A phenylalanine, set with a proline between two cysteines, is the most distinctive residue of this site on a DUF953 domain-containing protein from an unclassified Gemella. The binder is a nanobody of 118 residues, numbered sequentially like the target. All structures and binding effects here are computed estimates that only experiments could confirm.

Target sequence: MMQTFEENIKNFLKIISDDAQNKLSTEEGAIVFVGRSSCPFCRKFAPKLKNVVDQLEKNVYFVDSENVFDNNLVSFREKYNIKTVPALLILKNNEVKVVMDSSLSEKEIENFILA

Starting nanobody: QVQLVESGGGLVQAGGSLRLSCAASRSDFSTYYIGWYRQAPGKQRELVADISTDGIANYADSVKGRFTIARDNAKNTAYLQMNSLKPEDTAVYYCNAMRDGPDPAELWGQGTQVTVSS

Structure prediction before any mutation:
């Protein structure tokens, strides 16, 4: 039985975009996933991300791109050039890296997180 | 620039039908997954139906059996046929186009109003 999007992200820390912006400015190694359950590419990406971060024992912050109560979402996405979902971001050496490709393999996701 | 233009909305009596169209101005239309979303006043936008590049369709439970999504790649157009309309189908309907891979993109139309009167 395939797991739902919600099941795949249940251990992620759901936050709003203001909090995510703070994490990406101050928390070295912070991992942020931006997505929504209605997006087929997000549904494809989420289980791979879950498997990788479970193996690495790392936390992921989740920003719901459909959250109408997240007032900073547009500005947040503009700041980090998040044109599409799913998007995966990490703060590494005072630089935010971004990838927007649901076709990444688990190994490629791992490489993105660890590089 | 790729733009999506919805048409076919309007006022209709309950039990009636409408066909929405979503036209794209780009020849690469066939590379996009196409979705229809709707948003009623004071509610979250919800997915109504989507169709993959290979023509595989999915529907929300609330519209299954009444709505049909289709695409005509030769005309760069997707359609939402809405039959047996109910007042609760009243919303602004938005076309969405998404593409994955090394050249990802997401596009939204401006929306077309559908109003179903009792």

That phenylalanine, the target's F41, lies in a helix beside P40, and both meet the binder's Y33. The binder's framework touches the target's R36, S38 and V68, while CDR3 reaches from R36 across F41 to T84 and S102. Every replacement is in the binder, and each trial is compared with the reference, the best design so far.

Trial 1. What does A105→V do in CDR3, where the alanine only grazes the target's T84?

Prediction: Computed binding is about the same, and the reference stays. Valine also just grazes T84, so its extra carbons seem to add little.

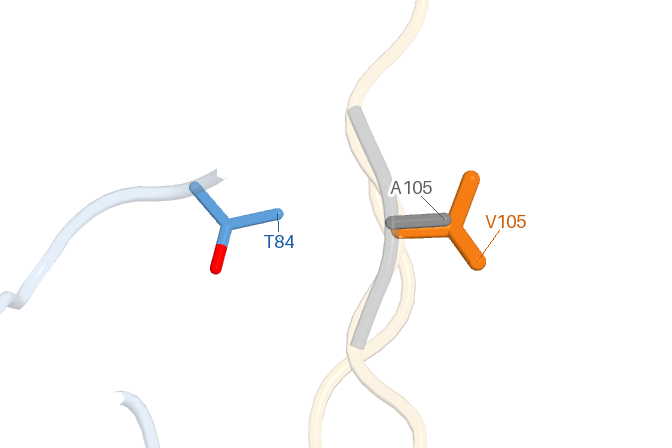
A105→V near target T84, with the old side chain gray, the new one orange and target residues blue. Each close-up shows one of several predicted models, with close polar atoms joined by dashes; the text counts only contacts that most of the models share.

Trial 2. What follows from R99→I, D100→G and E106→K in CDR3? R99 brushes the target's F41, and E106 pairs with its R36. D100 packs against the target's F41, forms a salt bridge with K44 and hydrogen-bonds to S102, close to the like-charged D101.

Prediction: The combination is computed to be highly unfavorable and is dropped. No reliable pose emerges. Losing both acids and facing R36 with lysine are plausible causes, though neither is isolated.

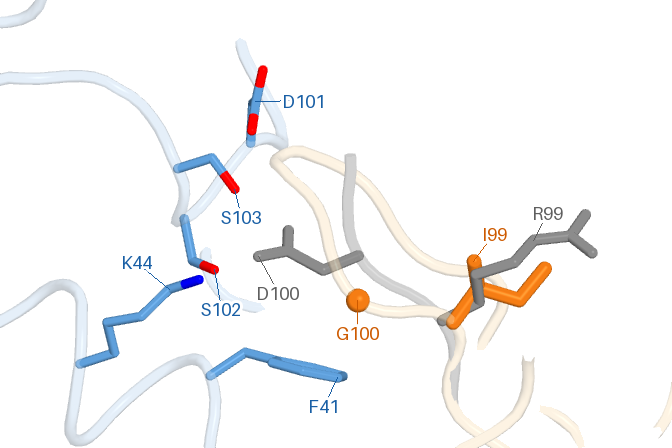
D100→G and R99→I, overlaid on the earlier pose, with target F41, K44, D101 and S102.

Trial 3. How does P104→G fare, replacing a CDR3 proline that rests on the target's T84?

Prediction: There is no clear change in modelled binding, so the reference stands. Glycine hardly reaches T84, and the binder's D100 trades its salt bridge with target K44 for packing against target D101.

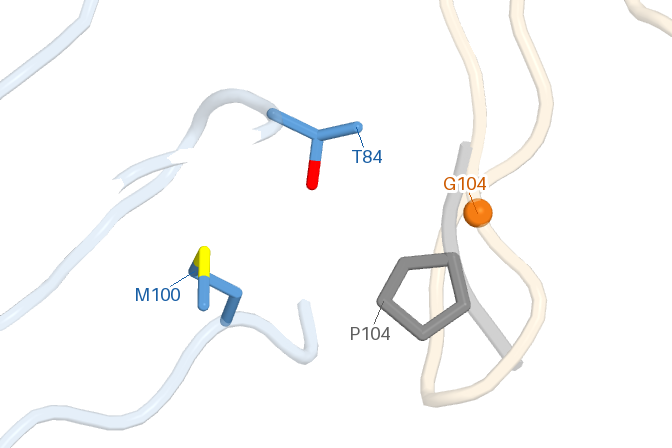
P104→G with target T84 and M100.

Trial 4. What about Y33→E, D100→S and G101→D? Y33, in CDR1, covers the target's P40 and F41, D100 holds target F41, K44 and S102, and G101 skims target M100 and D101.

Prediction: Together they are predicted to impair binding severely and are discarded. The model finds no convincing pose. Acids facing a nonpolar patch and the target's D101 may both be to blame.

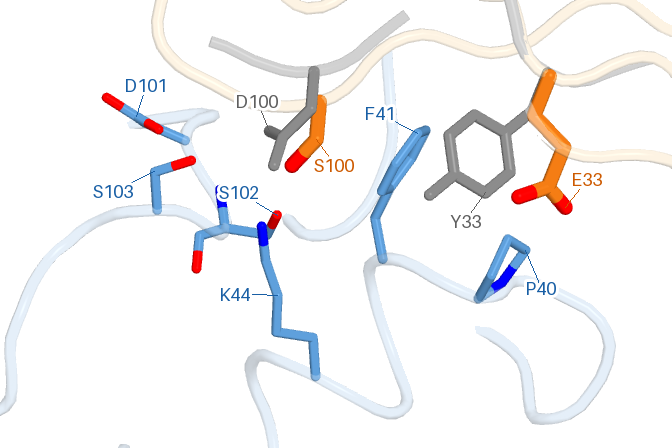
D100→S and Y33→E, overlaid on the earlier pose, with target P40, F41, K44 and S102.

Trial 5. What happens with M98→L, where the CDR3 methionine packs against the target's C39 and F41?

Prediction: Leucine is predicted to boost binding greatly and enters the reference. It keeps both contacts, while framework Q39 reaches target V68 and Q44 hydrogen-bonds to target N67. Y37 loses its bond to the backbone of target S38, and D100 its salt bridge. The shorter, less flexible side chain may seat the nanobody better.

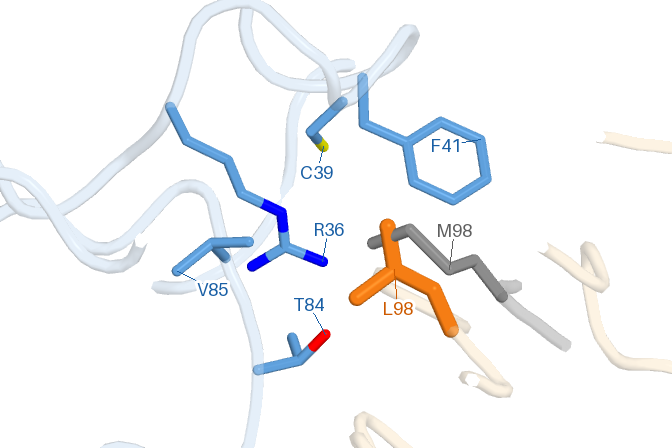
M98→L among target R36, C39, F41 and V85.

Trial 6. What does A105→V do now that the alanine's backbone hydrogen-bonds to the target's T84?

Prediction: This time it is computed to be strongly unfavorable, and alanine stays. The pose becomes uncertain, perhaps because a loop lying closer to the target has less room for a branched side chain.

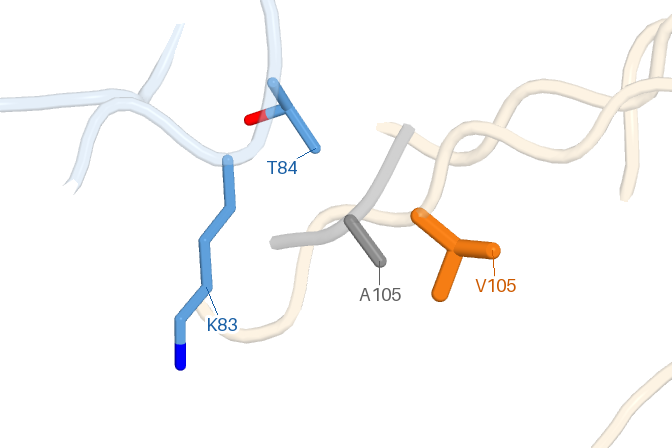
A105→V beside target K83 and T84.

Trial 7. And P104→G, with the proline now against the target's K83 as well as T84?

Prediction: It is predicted to diminish binding and is not kept. Glycine barely meets T84, and although the binder's L98 gains contact there, R99 and A105 lose their backbone bonds to it. Q39 also leaves target V68. Proline probably braces this version of the loop.

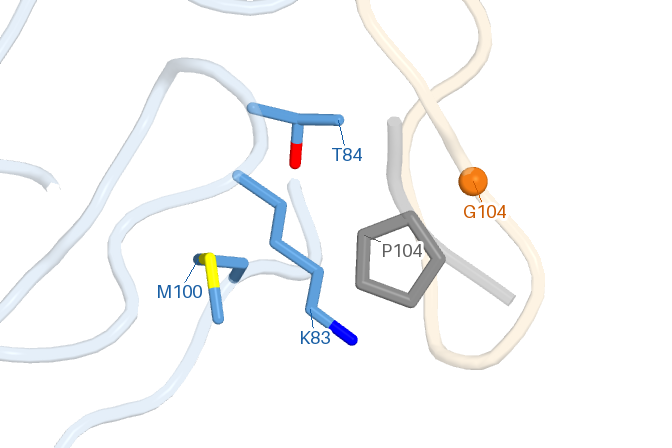
P104→G with target K83, T84 and M100.

Trial 8. How does A105→T compare with the alanine whose backbone binds the target's T84?

Prediction: Threonine is predicted to impair binding sharply, leaving the reference unchanged. The hydrogen bond disappears, as do framework contacts with target N67 and V68. Like valine, threonine branches next to the backbone, which this loop shape seems to resist.

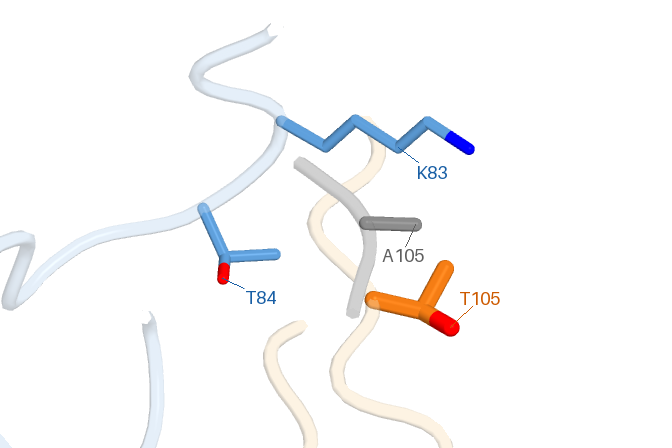
A105→T beside target K83 and T84.

Trial 9. What comes of Y33→L, where the tyrosine lies on the target's P40 and F41?

Prediction: The replacement is computed to be favorable and is carried forward. Leucine covers the same pair, though Q39 loses touch with target V68. This patch apparently needs a nonpolar partner but not an aromatic one.

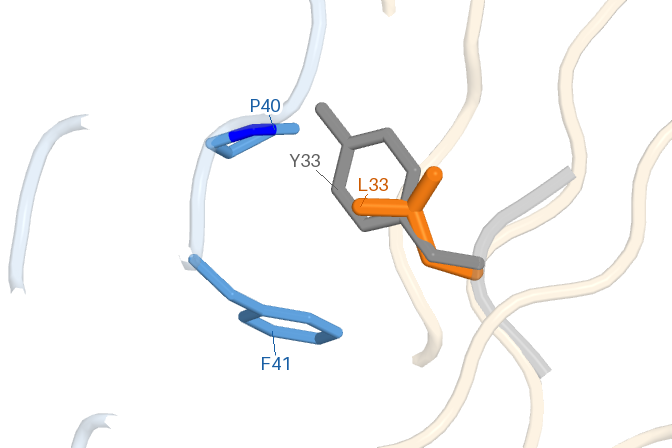
Y33→L against target P40 and F41.

Trial 10. With L33 in place, what does A105→V do to a position still bonded through its backbone to the target's T84?

Prediction: Valine is again predicted to diminish binding heavily and is set aside. No dependable pose forms, suggesting that the CDR1 change leaves the constraint on CDR3 intact.

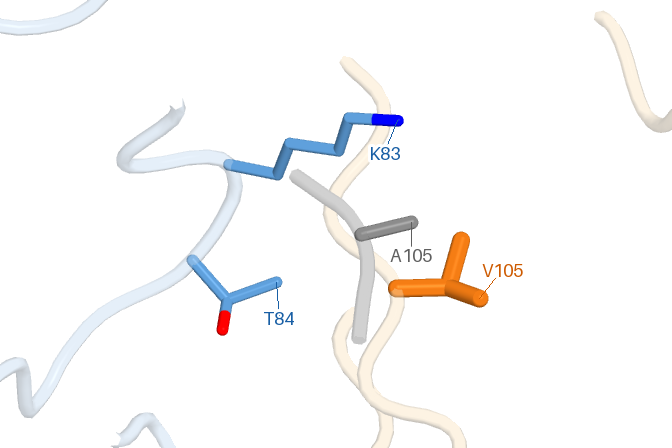
A105→V with target K83 and T84.

Trial 11. What is the effect of E106→Y? The glutamate forms salt bridges with the target's R36 and R77, bonds backbone to backbone with its K83 and packs on its T84.

Prediction: Tyrosine is computed to be very unfavorable, so glutamate remains. The complex has no trustworthy pose, probably because a bulky neutral ring cannot balance two arginines.

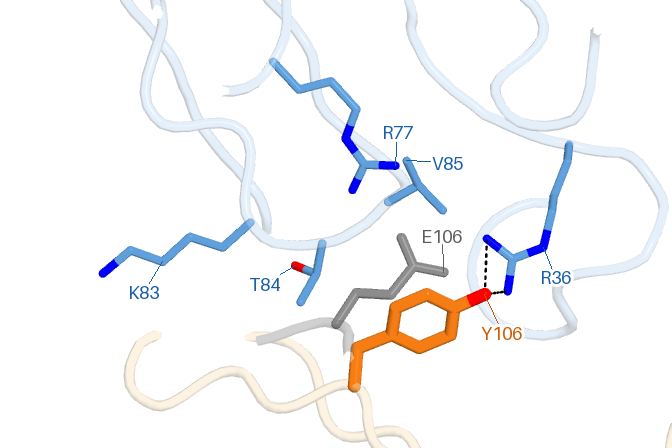
E106→Y with target R36, R77, K83 and T84.

Trial 12. How do L98→F, P104→V and A105→M fare? L98 contacts the target's C39, F41 and V85, P104 its K83, T84 and M100, and A105 bonds to its T84.

Prediction: A large loss of binding is predicted, and none is kept. No pose is well defined. Three larger side chains may overcrowd the interface, but their effects cannot be separated.

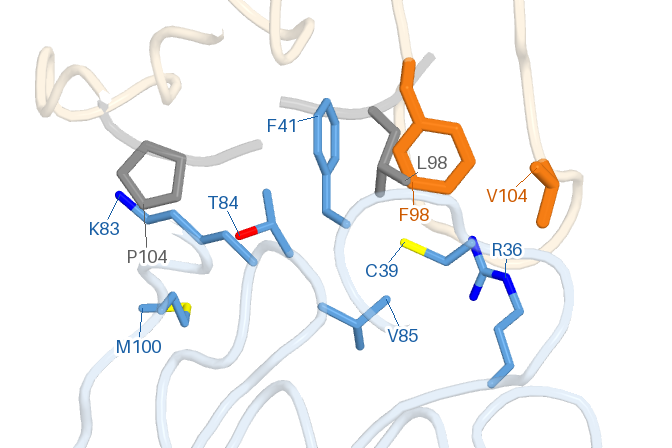
L98→F and P104→V with target C39, F41, K83, T84 and M100.

Trial 13. What does I56→T do at a CDR2 position with no lasting target contact?

Prediction: It is predicted to improve binding and joins the reference. Threonine makes no lasting contact either, so the interface does not explain the gain.

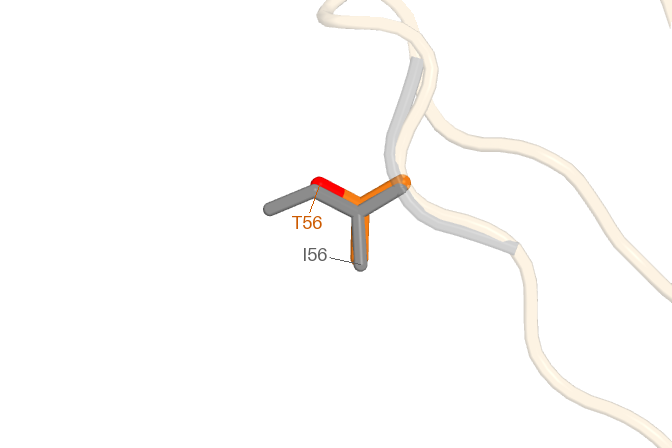
I56→T, with no target residue close enough to draw.

Trial 14. What results from L98→Q, D100→P and E106→D? L98 sits on the target's C39, F41 and V85, D100 touches its F41 and D101 and bonds to its S102, and E106 bridges its R36 and R77.

Prediction: The set is computed to be unfavorable and is dropped. D106 keeps the glutamate's contacts. Q98 still touches F41 and bonds to target R36 and the V85 backbone, but leaves C39. P100 retains only F41, and neighboring CDR3 residues lose bonds to target T84 and M100. The cost probably lies at 98 or 100.

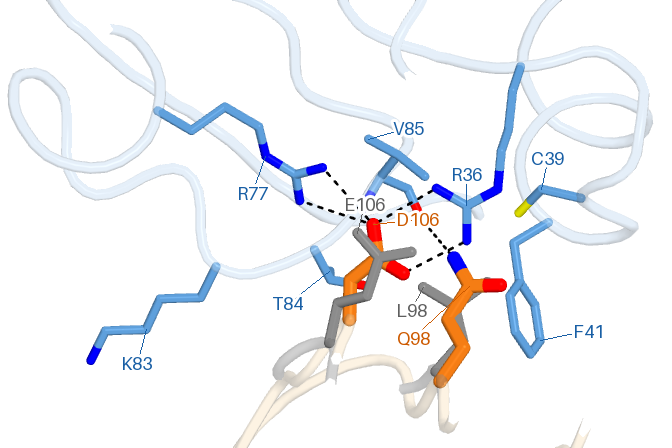
E106→D and L98→Q with target R36, C39, F41, R77 and V85.

Trial 15. What about P104→T, where the proline packs against the target's K83, T84 and M100?

Prediction: Threonine is predicted to impair binding greatly, and proline stays. The pose is unresolved, possibly because threonine supplies neither proline's fixed turn nor glycine's freedom to bend.

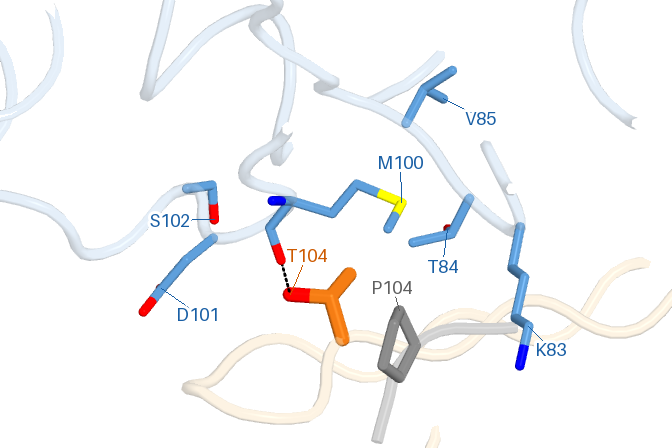
P104→T with target K83, T84 and M100.

Trial 16. What happens when D103→G, P104→G and A105→V come together? D103 has no steady partner, P104 rests on the target's K83, T84 and M100, and A105 bonds to its T84.

Prediction: The trio is predicted to boost binding and becomes the reference. G103 remains free and G104 only skims K83 and T84, but V105 packs on K83 and the binder's D100 gains target P86. Two glycines may let the loop bend to accommodate valine, though no single replacement can take the credit.

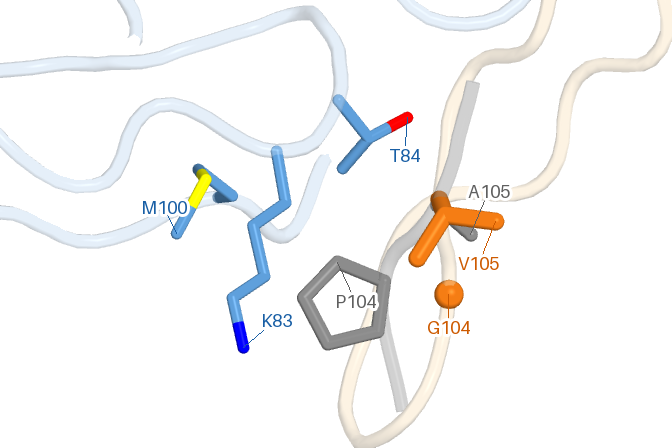
P104→G and A105→V with target K83, T84 and M100.

Trial 17. How does D100→Y fare, given that the aspartate packs on the target's F41 and P86 and hydrogen-bonds to its S102, near its D101?

Prediction: It is computed to be strongly unfavorable and is rejected. No credible pose remains. The small side chain and its S102 bonds seem to matter more than relieving repulsion from D101.

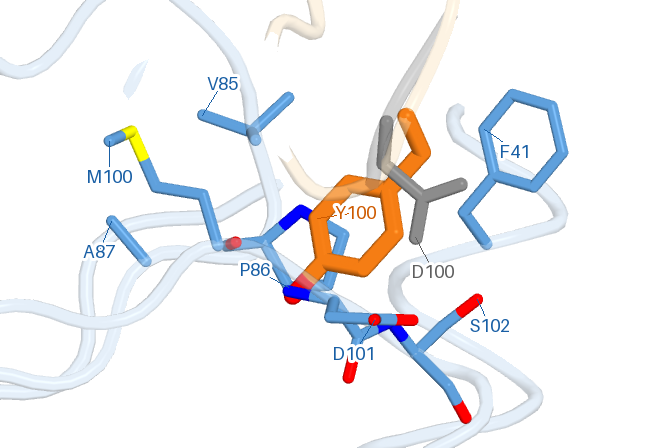
D100→Y, overlaid on the earlier pose, with target F41, P86, D101 and S102.

Trial 18. What does V105→D do where the valine leans on the target's K83?

Prediction: Modelled binding is essentially unchanged, and valine stays. Aspartate only brushes K83 and T84, forming no salt bridge, while the binder's D100 and E106 lose packing on target P86 and T84 respectively. The glycine-rich loop appears more tolerant here.

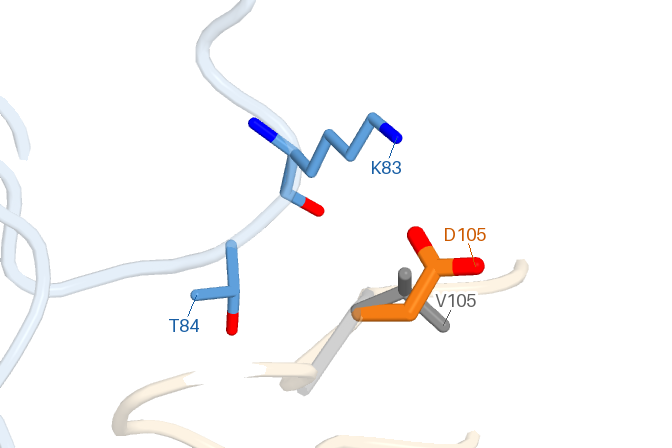
V105→D beside target K83 and T84.

Trial 19. What follows from N96→S, R99→A and D100→E in CDR3? N96 hydrogen-bonds to the target's R36, the R99 backbone to its T84, and D100 to its S102.

Prediction: These are predicted to diminish binding drastically, and the reference holds. The model settles on no clear pose. Shortening N96 and lengthening D100 could each misplace a hydrogen bond.

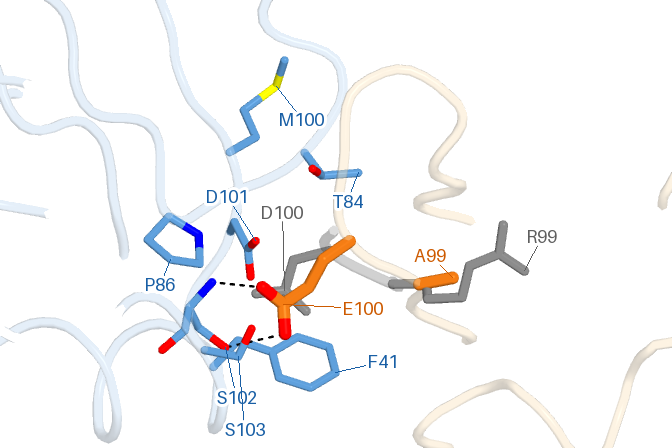
D100→E and R99→A with target F41, T84, P86 and S102.

The best design comes from trial 16 and carries Y33→L, I56→T, M98→L, D103→G, P104→G and A105→V. It is predicted to bind far better than the start, with a confidently modelled interface.

Final nanobody: QVQLVESGGGLVQAGGSLRLSCAASRSDFSTYLIGWYRQAPGKQRELVADISTDGTANYADSVKGRFTIARDNAKNTAYLQMNSLKPEDTAVYYCNALRDGPGGVELWGQGTQVTVSS

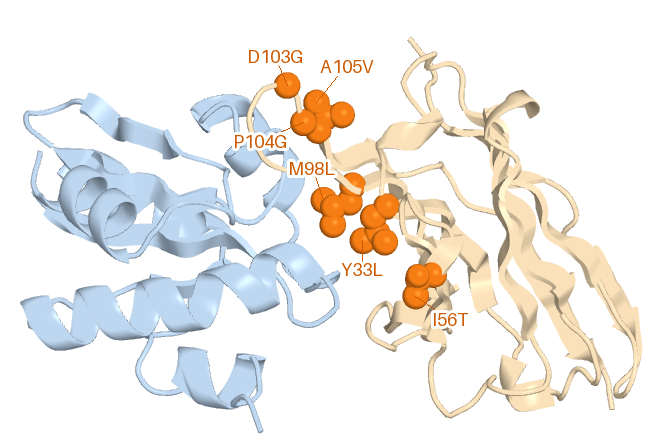
The final complex, with the target pale blue, the binder pale orange and the changed side chains as orange spheres.

For this target, the predictions favor leucines at binder positions 33 and 98 to cover its C39, P40 and F41. They favor an acid at 106 facing the target's R36 and R77, and aspartate at 100 bonding to its S102. The binder's N96 and Y37 also hold target R36, Q44 engages target N67 to F69, and the CDR3 backbone bonds to target K83, T84 and M100, although these contacts are not tested singly.

Binder positions 103 to 105 are best treated as a unit. With L98 present, the predictions favor proline followed by alanine at 104 and 105 over the single changes tried, and glycine, glycine, valine across all three more still. They argue against tyrosine at 100 or 106, threonine at 104, and a branched side chain at 105 while the proline remains.